The target is the PAS/PAC sensor hybrid histidine kinase from Nostocales, and the chain used here may be only one domain of it. Hybrid histidine kinases are signaling proteins that pass information along by phosphorylation.

Target sequence: MVSGIDKDNVFAVNLALLQGLRVLVVDKSVDCCDLLEFQLGLYGVKVRKAFLAQEAVKIFLEWQPDILVSNIALPEIDGFTLAQQIKTMAAERQQALLIVATTTDTSEEISQYTLSDVFDLWFTKPLDINHFLTVFAYSMISYNPPLVKVF

The binder is a minibinder of 65 residues, built from two helices and a small sheet.

Starting design: SDEYEEEAKVAAEVFKKISNDLKAELIEAFETPDGKSYILRFRTENGSIIIIRIKRKDIYLIRLQ

A model of the two together, with the target as the first chain:
Amino acid sequence: MVSGIDKDNVFAVNLALLQGLRVLVVDKSVDCCDLLEFQLGLYGVKVRKAFLAQEAVKIFLEWQPDILVSNIALPEIDGFTLAQQIKTMAAERQQALLIVATTTDTSEEISQYTLSDVFDLWFTKPLDINHFLTVFAYSMISYNPPLVKVF
Amino acid sequence: SDEYEEEAKVAAEVFKKISNDLKAELIEAFETPDGKSYILRFRTENGSIIIIRIKRKDIYLIRLQ
């Protein structure tokens, strides 16, 4: 079969579903945050960056992101603890949120976290924007993007 | 039952579809202990790992895409 997805049309259609989505990127690495902001921005995704967990919580409350992308290794508290806190706040606000982990750790630590219901997606570094976009498109079917982003 | 067998068939189709779109090998797939989700682990050509949680109720919606 040629594909269940026409790569030219599916990428355009799937990427149109992502336009206007709000992504909060949390990573102590300024370069990683800047690269994701640039790459996602090429596809109409809106990005805000946090380098510390406290910044991330503030932005979450003020901006109401659709997607949280957090590195597991953060200063002070780990990204799992941050994501758990934000997931609780999102649930209290009845806010749909896709929660994504990034990490350089490839094995045992990832297995430990995948049994929790905190993260929906996990990516090891180095990151590939095409993998992000593809998996985000599949995942957003489940979350049905907010109507405000369509307008 | 026939319903369980049909869902397993649909899930396998969806898992293969995602694997093809990512150009990544599915190395592990299992249900979460609460039975509400599938966990998929993929390895990319560069050796990177992608893990995806898919809600069981969404498997048919993803197939339609």
């Amino acid at each position: 079969m040629v594909s269940g997805i026409d790569k030219d049309n599916v990428f355009a259609v799937n990427l149109a579903l992502l336009q206007g989505l709000r992504v909060l990127v949390v990573d102590k690495s300024v370069d990683c945050c800047d690269l994701l902001e640039f790459q996602l921005g090429l596809y109409g995704v809106k990005v805000r960056k946090a380098f510390l967990a406290q910044e991330a919580v503030k932005i979450f409350l003020e901006w109401q992101p659709d997607i949280l992308v957090s590195n597991i290794a953060l200063p002070e508290i780990d990204g799992f603890t941050l994501a758990q806190q934000i997931k609780t706040m999102a649930a209290e606000r009845q806010q749909a949120l896709l929660i994504v982990a990034t990490t350089t750790d490839t094995s045992e630590e990832i297995s430990q976290y995948t049994l929790s219901d905190v993260f929906d997606l996990w990516f090891t570094k180095p990151l590939d924007i095409n993998h992000f976009l593809t998996v985000f498109a599949y995942s957003m079917i489940s979350y049905n993007p907010p109507l405000v982003k369509v307008f | 039952s026939d319903e369980y067998e049909e869902e397993a068939k649909v899930a396998a189709e969806v898992f293969k579809k995602i694997s093809n779109d990512l150009k990544a090998e599915l190395i592990e797939a299992f249900e979460t202990p609460d039975g509400k989700s599938y966990i998929l682990r993929f390895r990319t050509e560069n050796g990177s790992i992608i893990i995806i949680r898919i809600k069981r109720k969404d498997i048919y919606l993803i197939r339609l895409q």

Structures and binding changes alike were computed, by a model that judges predicted interfaces, and nothing was measured; whether any of these designs really binds is unknown.

In the starting model, the binder's third strand, Ile49 to Arg53, ran beside the target strand that holds Asp120 to Thr124. Backbone hydrogen bonds joined Ile49 to Thr124, Ile51 to Trp122 and Arg53 to Asp120. The isoleucine side chains of this strand met target residues such as Ile110, Leu121, Trp122 and Phe123. The first helix lay against another part of the site: Ile18 and Asp21 met the target's Tyr138, while Leu22 sat among His131, Thr134 and Val135. At the far end, the second helix placed Asp58 against Ser142 and Ile62 against Tyr138. Each round below changed the parent sequence, meaning the best design so far, and a change was kept only if the result ranked higher.

The first round made the substitution K16Q in the first helix, and predicted binding was essentially unchanged. Lys16 had no lasting contact with the target, and neither did Gln16. Removing a positive charge here probably mattered little because the side chain was not part of the interface. Leu61, in the second helix, came to rest on the target's Ile141, with no visible benefit. The parent sequence stayed as it was.

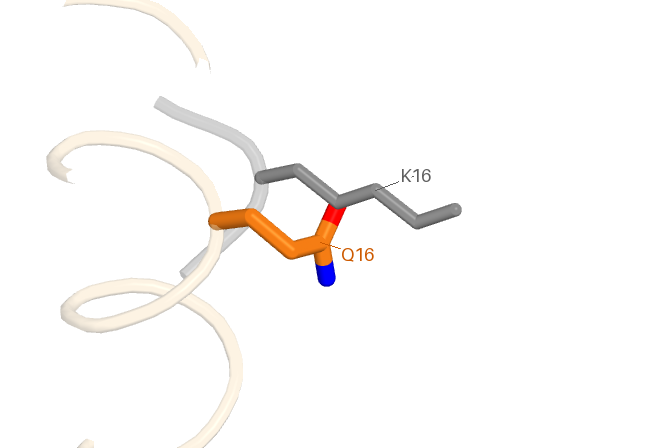
Close-up of K16Q, with the old side chain in gray and the new one in orange; target residues would be blue, but none is close enough to be drawn. In every panel, a dashed line is a polar contact in that particular model; the text follows the consensus of the predictions, so the two can differ.

K55P came next, at the end of the third strand, and it ranked about level with the parent. Lys55 had only brushed the target's Ser142, and Pro55 lost even that. Nearby, Arg53 formed a salt bridge with the target's Asp120 but gave up its side chain's hydrogen bond to the backbone of Thr114, and it also came near the like-charged Lys87. These gains and losses may have offset one another. Lys55 was retained.

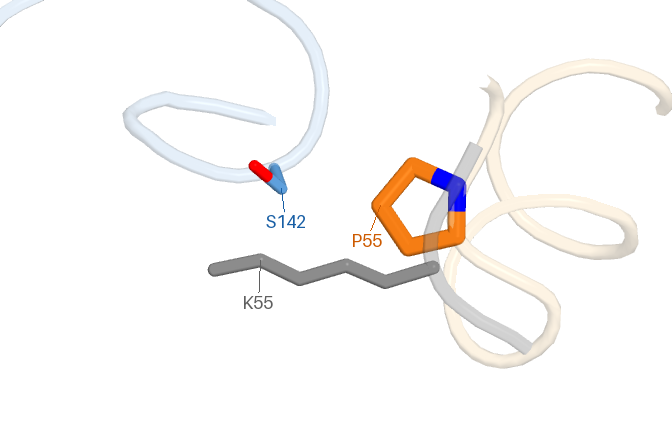
Close-up of K55P at the end of the third strand, near the target's Ser142.

The following round tried D58G, at the start of the second helix, and this variant was predicted to bind better. Asp58 had made a hydrogen bond to the target's Ser142 and rested against it, whereas Gly58, with no side chain to offer, hardly met that residue. Its neighbors took over: Ile54 packed on Ser142, and Lys55 reached Ser142 through a backbone hydrogen bond and lay against Tyr143. A plausible reading is that the smaller residue let the adjacent strand come closer, which was worth more than the lost hydrogen bond. D58G was carried forward, so every later round had Gly58.

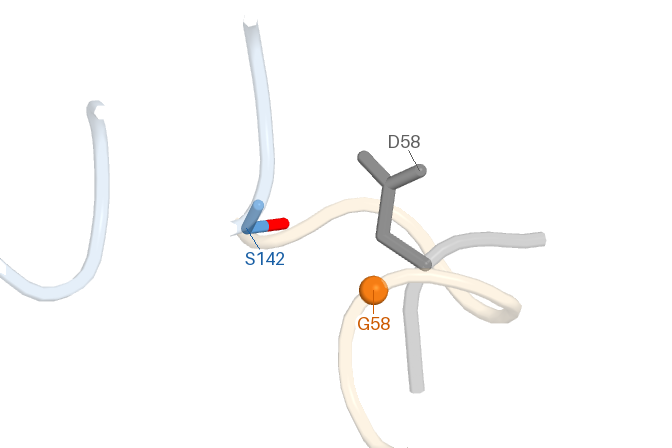
Close-up of D58G at the start of the second helix, near the target's Ser142.

With Gly58 in place, L64A shortened a side chain close to the binder's C-terminus, and its ranking hardly moved. Neither Leu64 nor Ala64 held a lasting contact with the target, which probably explains why trimming it cost so little. Around it, Ile62 picked up Ser142 while Ile54 and the backbone of Lys55 let go of it. Leu64 remained in the parent sequence.

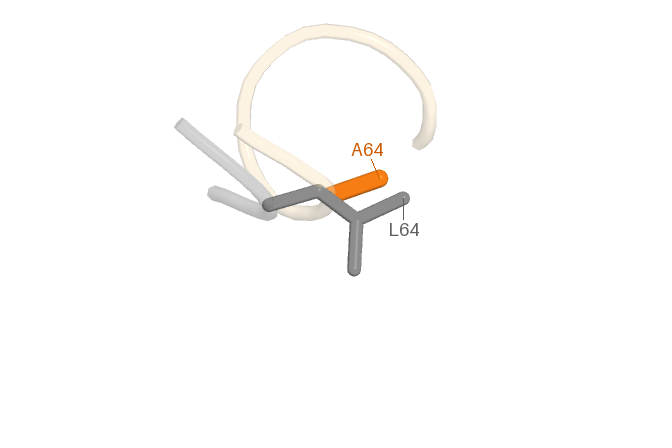
Close-up of L64A in the second helix; no target residue is close enough to be drawn.

K23R exchanged one positive side chain for another in the loop just after the first helix. It left predicted binding as it was. Both Lys23 and Arg23 pointed to no stable partner on the target, and the charge was the same, so little change is unsurprising. The contacts at Ser142 again moved from Ile54 and Lys55 to Ile62, without consequence for the ranking. Lys23 was kept.

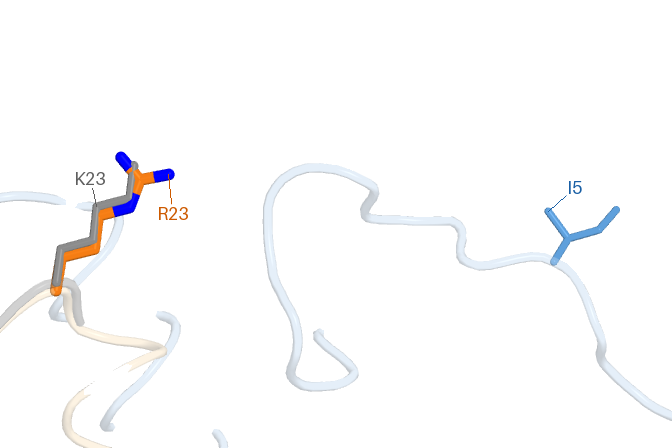
Close-up of K23R in the loop after the first helix, with the target's Ile5 drawn.

In D21Y, an acidic residue of the first helix gave way to a large aromatic one, and the variant was predicted to bind far worse. Asp21 had hydrogen-bonded to the target's Tyr138 and packed against it. Tyr21 lost both and only grazed Thr134. The damage spread along the helix, since Lys17 and Ile18 also came away from Tyr138, and Ile54 left Ser142. The likeliest cause is size: a bulky ring seems not to fit where the small acid sat, and the helix lost its hold on Tyr138. Asp21 stayed.

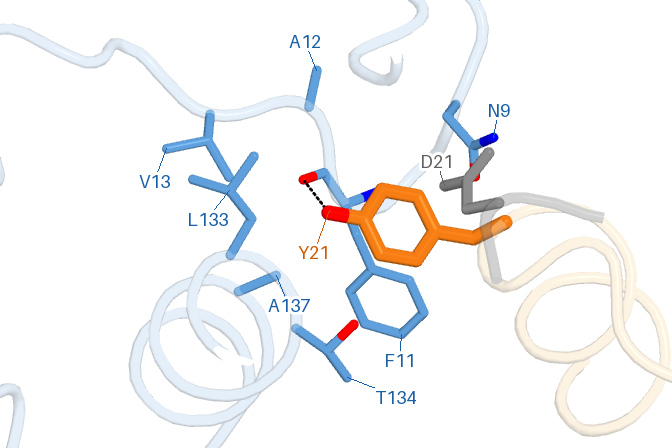
Close-up of D21Y in the first helix, with the target's Asn9, Phe11, Ala12, Val13, Leu133, Thr134 and Ala137 drawn.

Position 23 was then revisited with K23P, which was expected to reduce affinity. Pro23 did gain a contact of its own, packing on the target's His131. Yet the whole binder shifted, and the backbone hydrogen bond from Leu22 to His131 disappeared, along with the contacts of Ile54 and Lys55 at Ser142. Lys55 now paired with Asp120 but also sat near the like-charged Lys87. Proline is rigid and may have disturbed the end of the helix, so that one new contact did not repay the rest. Lys23 was kept again.

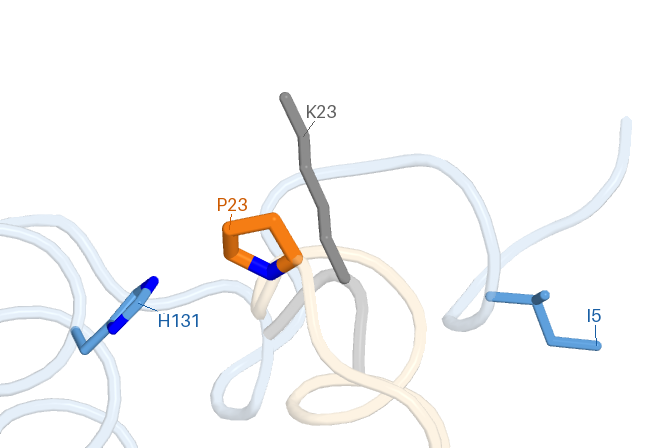
Close-up of K23P after the first helix, with the target's Ile5 and His131 drawn.

R41H altered the second strand, and the variant ranked level with the parent. In this parent's model Arg41 merely skimmed the target's Ser111, although the starting design had shown a hydrogen bond there. His41, a shorter side chain, had no lasting contact at all. Since so little was being held, little could be lost, and the departure of Ile54 from Ser142 made no visible difference either. Arg41 was left in place.

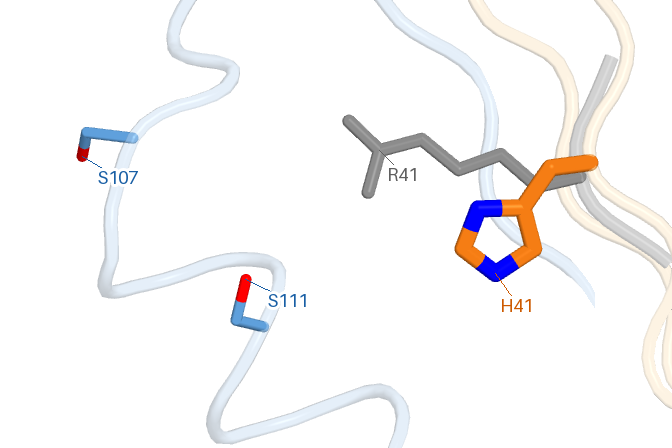
Close-up of R41H in the second strand, near the target's Ser107 and Ser111.

S48N, at the start of the third strand, brought no change in predicted binding. Ser48 had lightly touched the target's Thr124, Lys125 and Pro126. The longer, polar Asn48 made a hydrogen bond to Thr124 and another to the backbone of Pro126, while Ile54 lost its contact with Ser142. Extra hydrogen bonds look like an improvement on paper, but the cost of drawing polar groups away from water may cancel their benefit. Ser48 stayed.

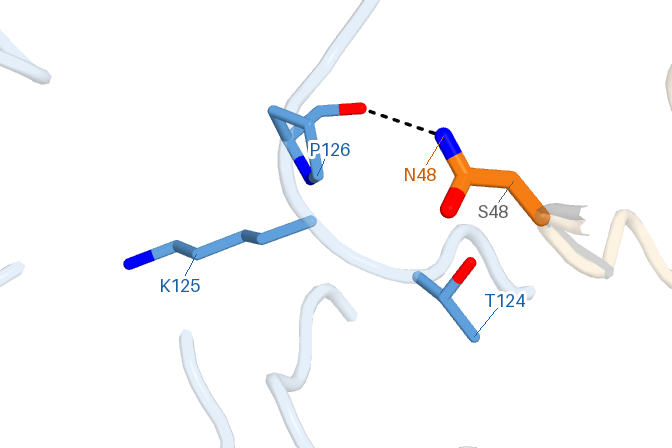
Close-up of S48N in the third strand, near the target's Thr124, Lys125 and Pro126.

L22Y put an aromatic ring into the first helix's contact with His131, Thr134 and Val135 of the target, and it was predicted to diminish binding severely. Leu22 had packed on all of those residues, and its backbone had hydrogen-bonded to His131. For Tyr22 the model could not settle on a trustworthy placement, so no new contacts can be read with assurance. The extra bulk and the hydroxyl group probably suit this greasy spot poorly. Leu22 was retained.

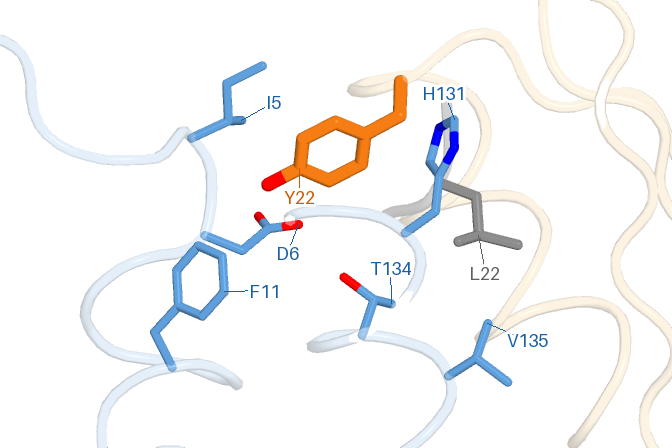
Close-up of L22Y, with the variant laid onto the earlier design's pose and the target's Ile5, Asp6, Phe11, His131, Thr134 and Val135 drawn.

In the third strand, I49Q was predicted to bind worse. The backbone hydrogen bonds to the target's Thr124 survived intact, but the packing of Ile49 on that residue did not. This makes the round instructive: strand pairing alone did not preserve the ranking. A polar amide is probably a poor substitute for an oily side chain at this point. Ile49 stayed in the parent sequence.

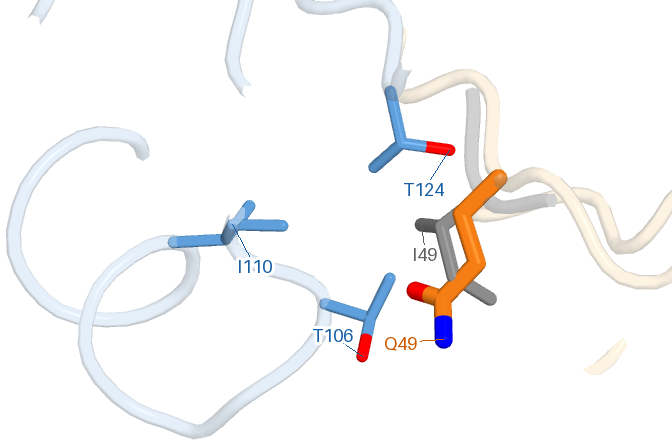
Close-up of I49Q in the third strand, near the target's Thr106, Ile110 and Thr124.

I18L swapped one hydrophobic side chain for another of equal size in the first helix, and the two designs ranked about the same. Leu18 packed on the target's Tyr138 just as Ile18 had. Lys17 gained a hydrogen bond to Tyr138 and Gln65 moved onto it, while several contacts near Ser142 and Ile141 rearranged. Similar size and oiliness probably account for the even result. Ile18 was kept.

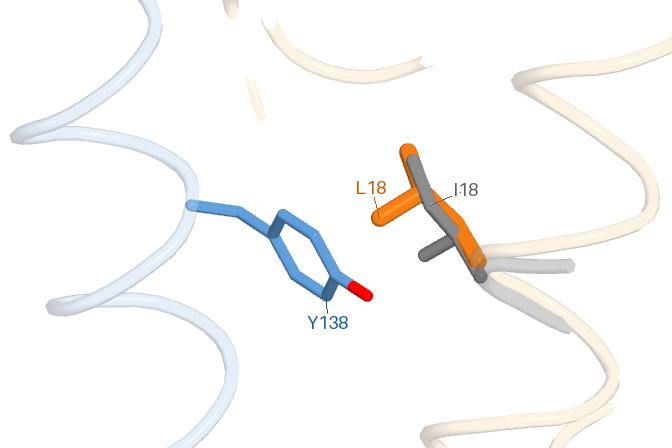
Close-up of I18L in the first helix, near the target's Tyr138.

F30R replaced an aromatic residue of the first strand with a charged one, and predicted binding held steady. Phe30 had no lasting contact with the target. Arg30 reached far enough to skim Thr114 and Leu115, but such a slight touch would be expected to add little. The parent sequence kept Phe30.

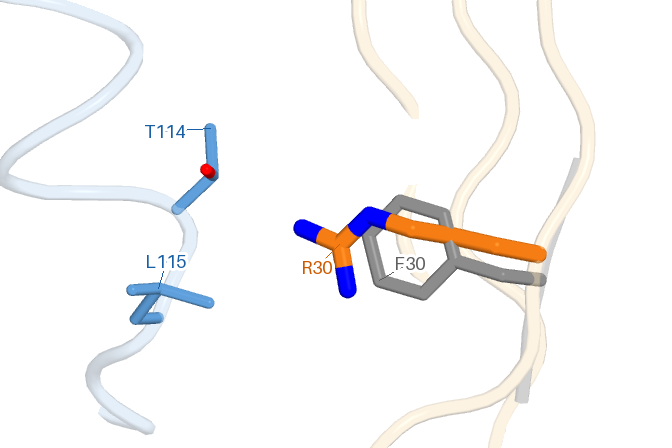
Close-up of F30R in the first strand, near the target's Thr114 and Leu115.

K55P returned, this time beside Gly58, and here it was predicted to boost binding. Lys55 had offered a backbone hydrogen bond to Ser142 and packing on Tyr143. Pro55 gave up the hydrogen bond but packed on both residues. Leu61 and Ile62 joined it at Ser142 as Ile54 left, and Arg53 formed a salt bridge with Asp120. Compact, uncharged proline may suit this patch once Gly58 is its neighbor; with Asp58 there, the same substitution had touched neither residue firmly and had gained nothing. K55P was carried forward together with D58G.

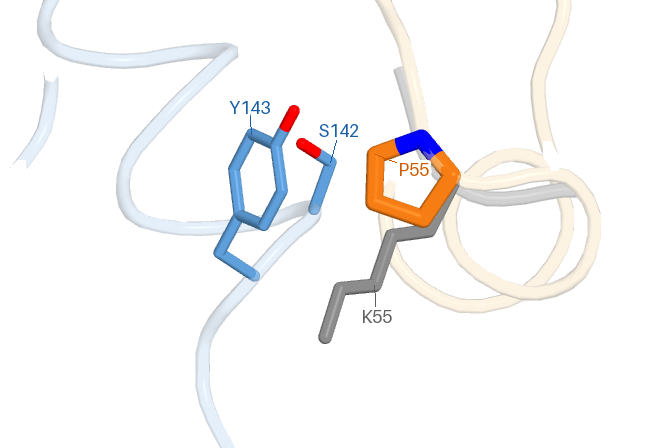
Close-up of K55P in the design carrying Gly58, near the target's Ser142 and Tyr143.

Position 22 was then tried again with L22I, which left the predicted binding about where it was. Ile22 kept the backbone hydrogen bond to His131 and the packing on Thr134, though it no longer packed on His131 or Val135. Another aliphatic side chain of the same size was evidently tolerated in the model, in contrast to tyrosine. Leu22 remained.

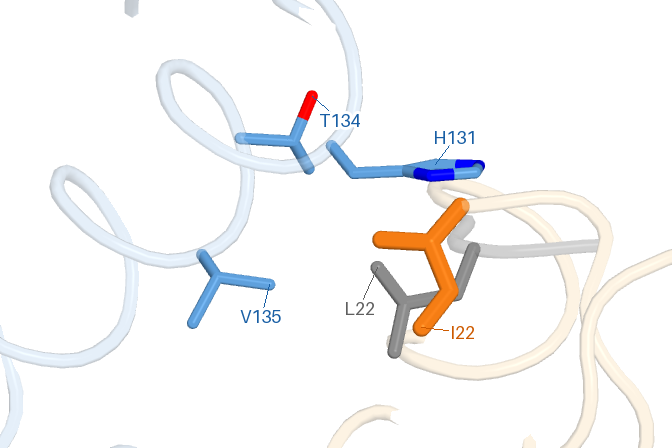
Close-up of L22I in the first helix, near the target's His131, Thr134 and Val135.

K17R kept the positive charge in the first helix but changed its shape, and the ranking did not move appreciably. Lys17 had packed on the target's Tyr138, which Arg17 only grazed. That contact probably contributes little by itself, with Ile18 and Asp21 meeting the same tyrosine. Lys17 was kept.

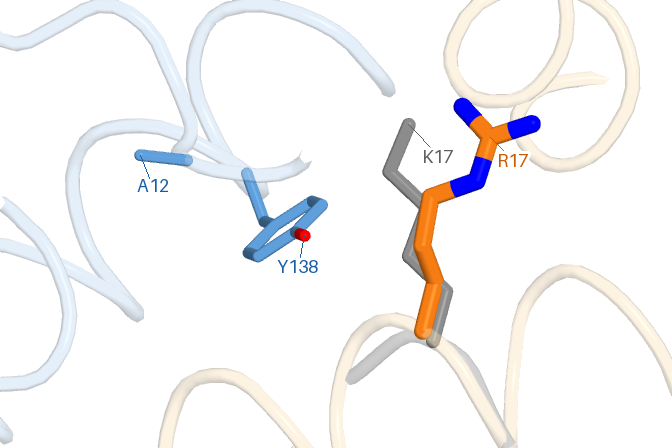
Close-up of K17R in the first helix, near the target's Ala12 and Tyr138.

The best design overall was therefore the starting sequence with D58G/K55P, and it is predicted to bind better than the start.

Final design: SDEYEEEAKVAAEVFKKISNDLKAELIEAFETPDGKSYILRFRTENGSIIIIRIPRKGIYLIRLQ

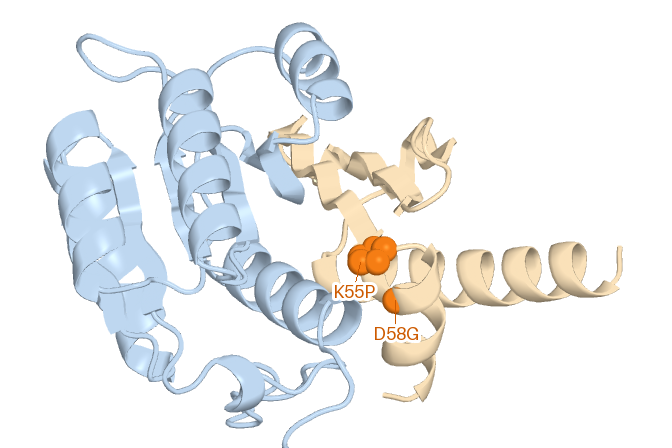
The whole final complex, with the target in pale blue, the binder in pale orange, and the side chains that differ from the start, at positions 55 and 58, as orange spheres.

Taken together, the predictions favor a binder that treats this target as a few distinct patches. Beside the target strand from Asp120 to Thr124, they favor a pairing strand with oily side chains: position 49 should stay hydrophobic, because glutamine kept the pairing and still ranked lower. Ile50, Ile51 and Ile52 make similar contacts but were never varied, so their importance is only presumed. Arg53, also untested, faces the acidic Asp117 and Asp120, where a positive charge makes sense.

Around Tyr138 and His131, the first helix wants a medium-sized aliphatic residue at 22, where leucine and isoleucine ranked alike and tyrosine fared very badly. Position 18 accepts either isoleucine or leucine. At 21 the small acid is worth keeping, and a bulky aromatic is to be avoided. Proline at 23, just after this helix, is also best avoided, though arginine is acceptable.

Near Ser142 and Tyr143, the predictions favor compactness: glycine at 58 and, with it, proline at 55. Glycine helped by itself; proline helped only once glycine was present, so the two are best considered together. The contact between Ile54 and Ser142 came and went in several rounds without moving the ranking, and should not be prized for its own sake. Finally, positions 16, 17, 30, 41, 48 and 64 tolerated the changes tried, which makes them freer choices but unpromising places to look for stronger predicted binding.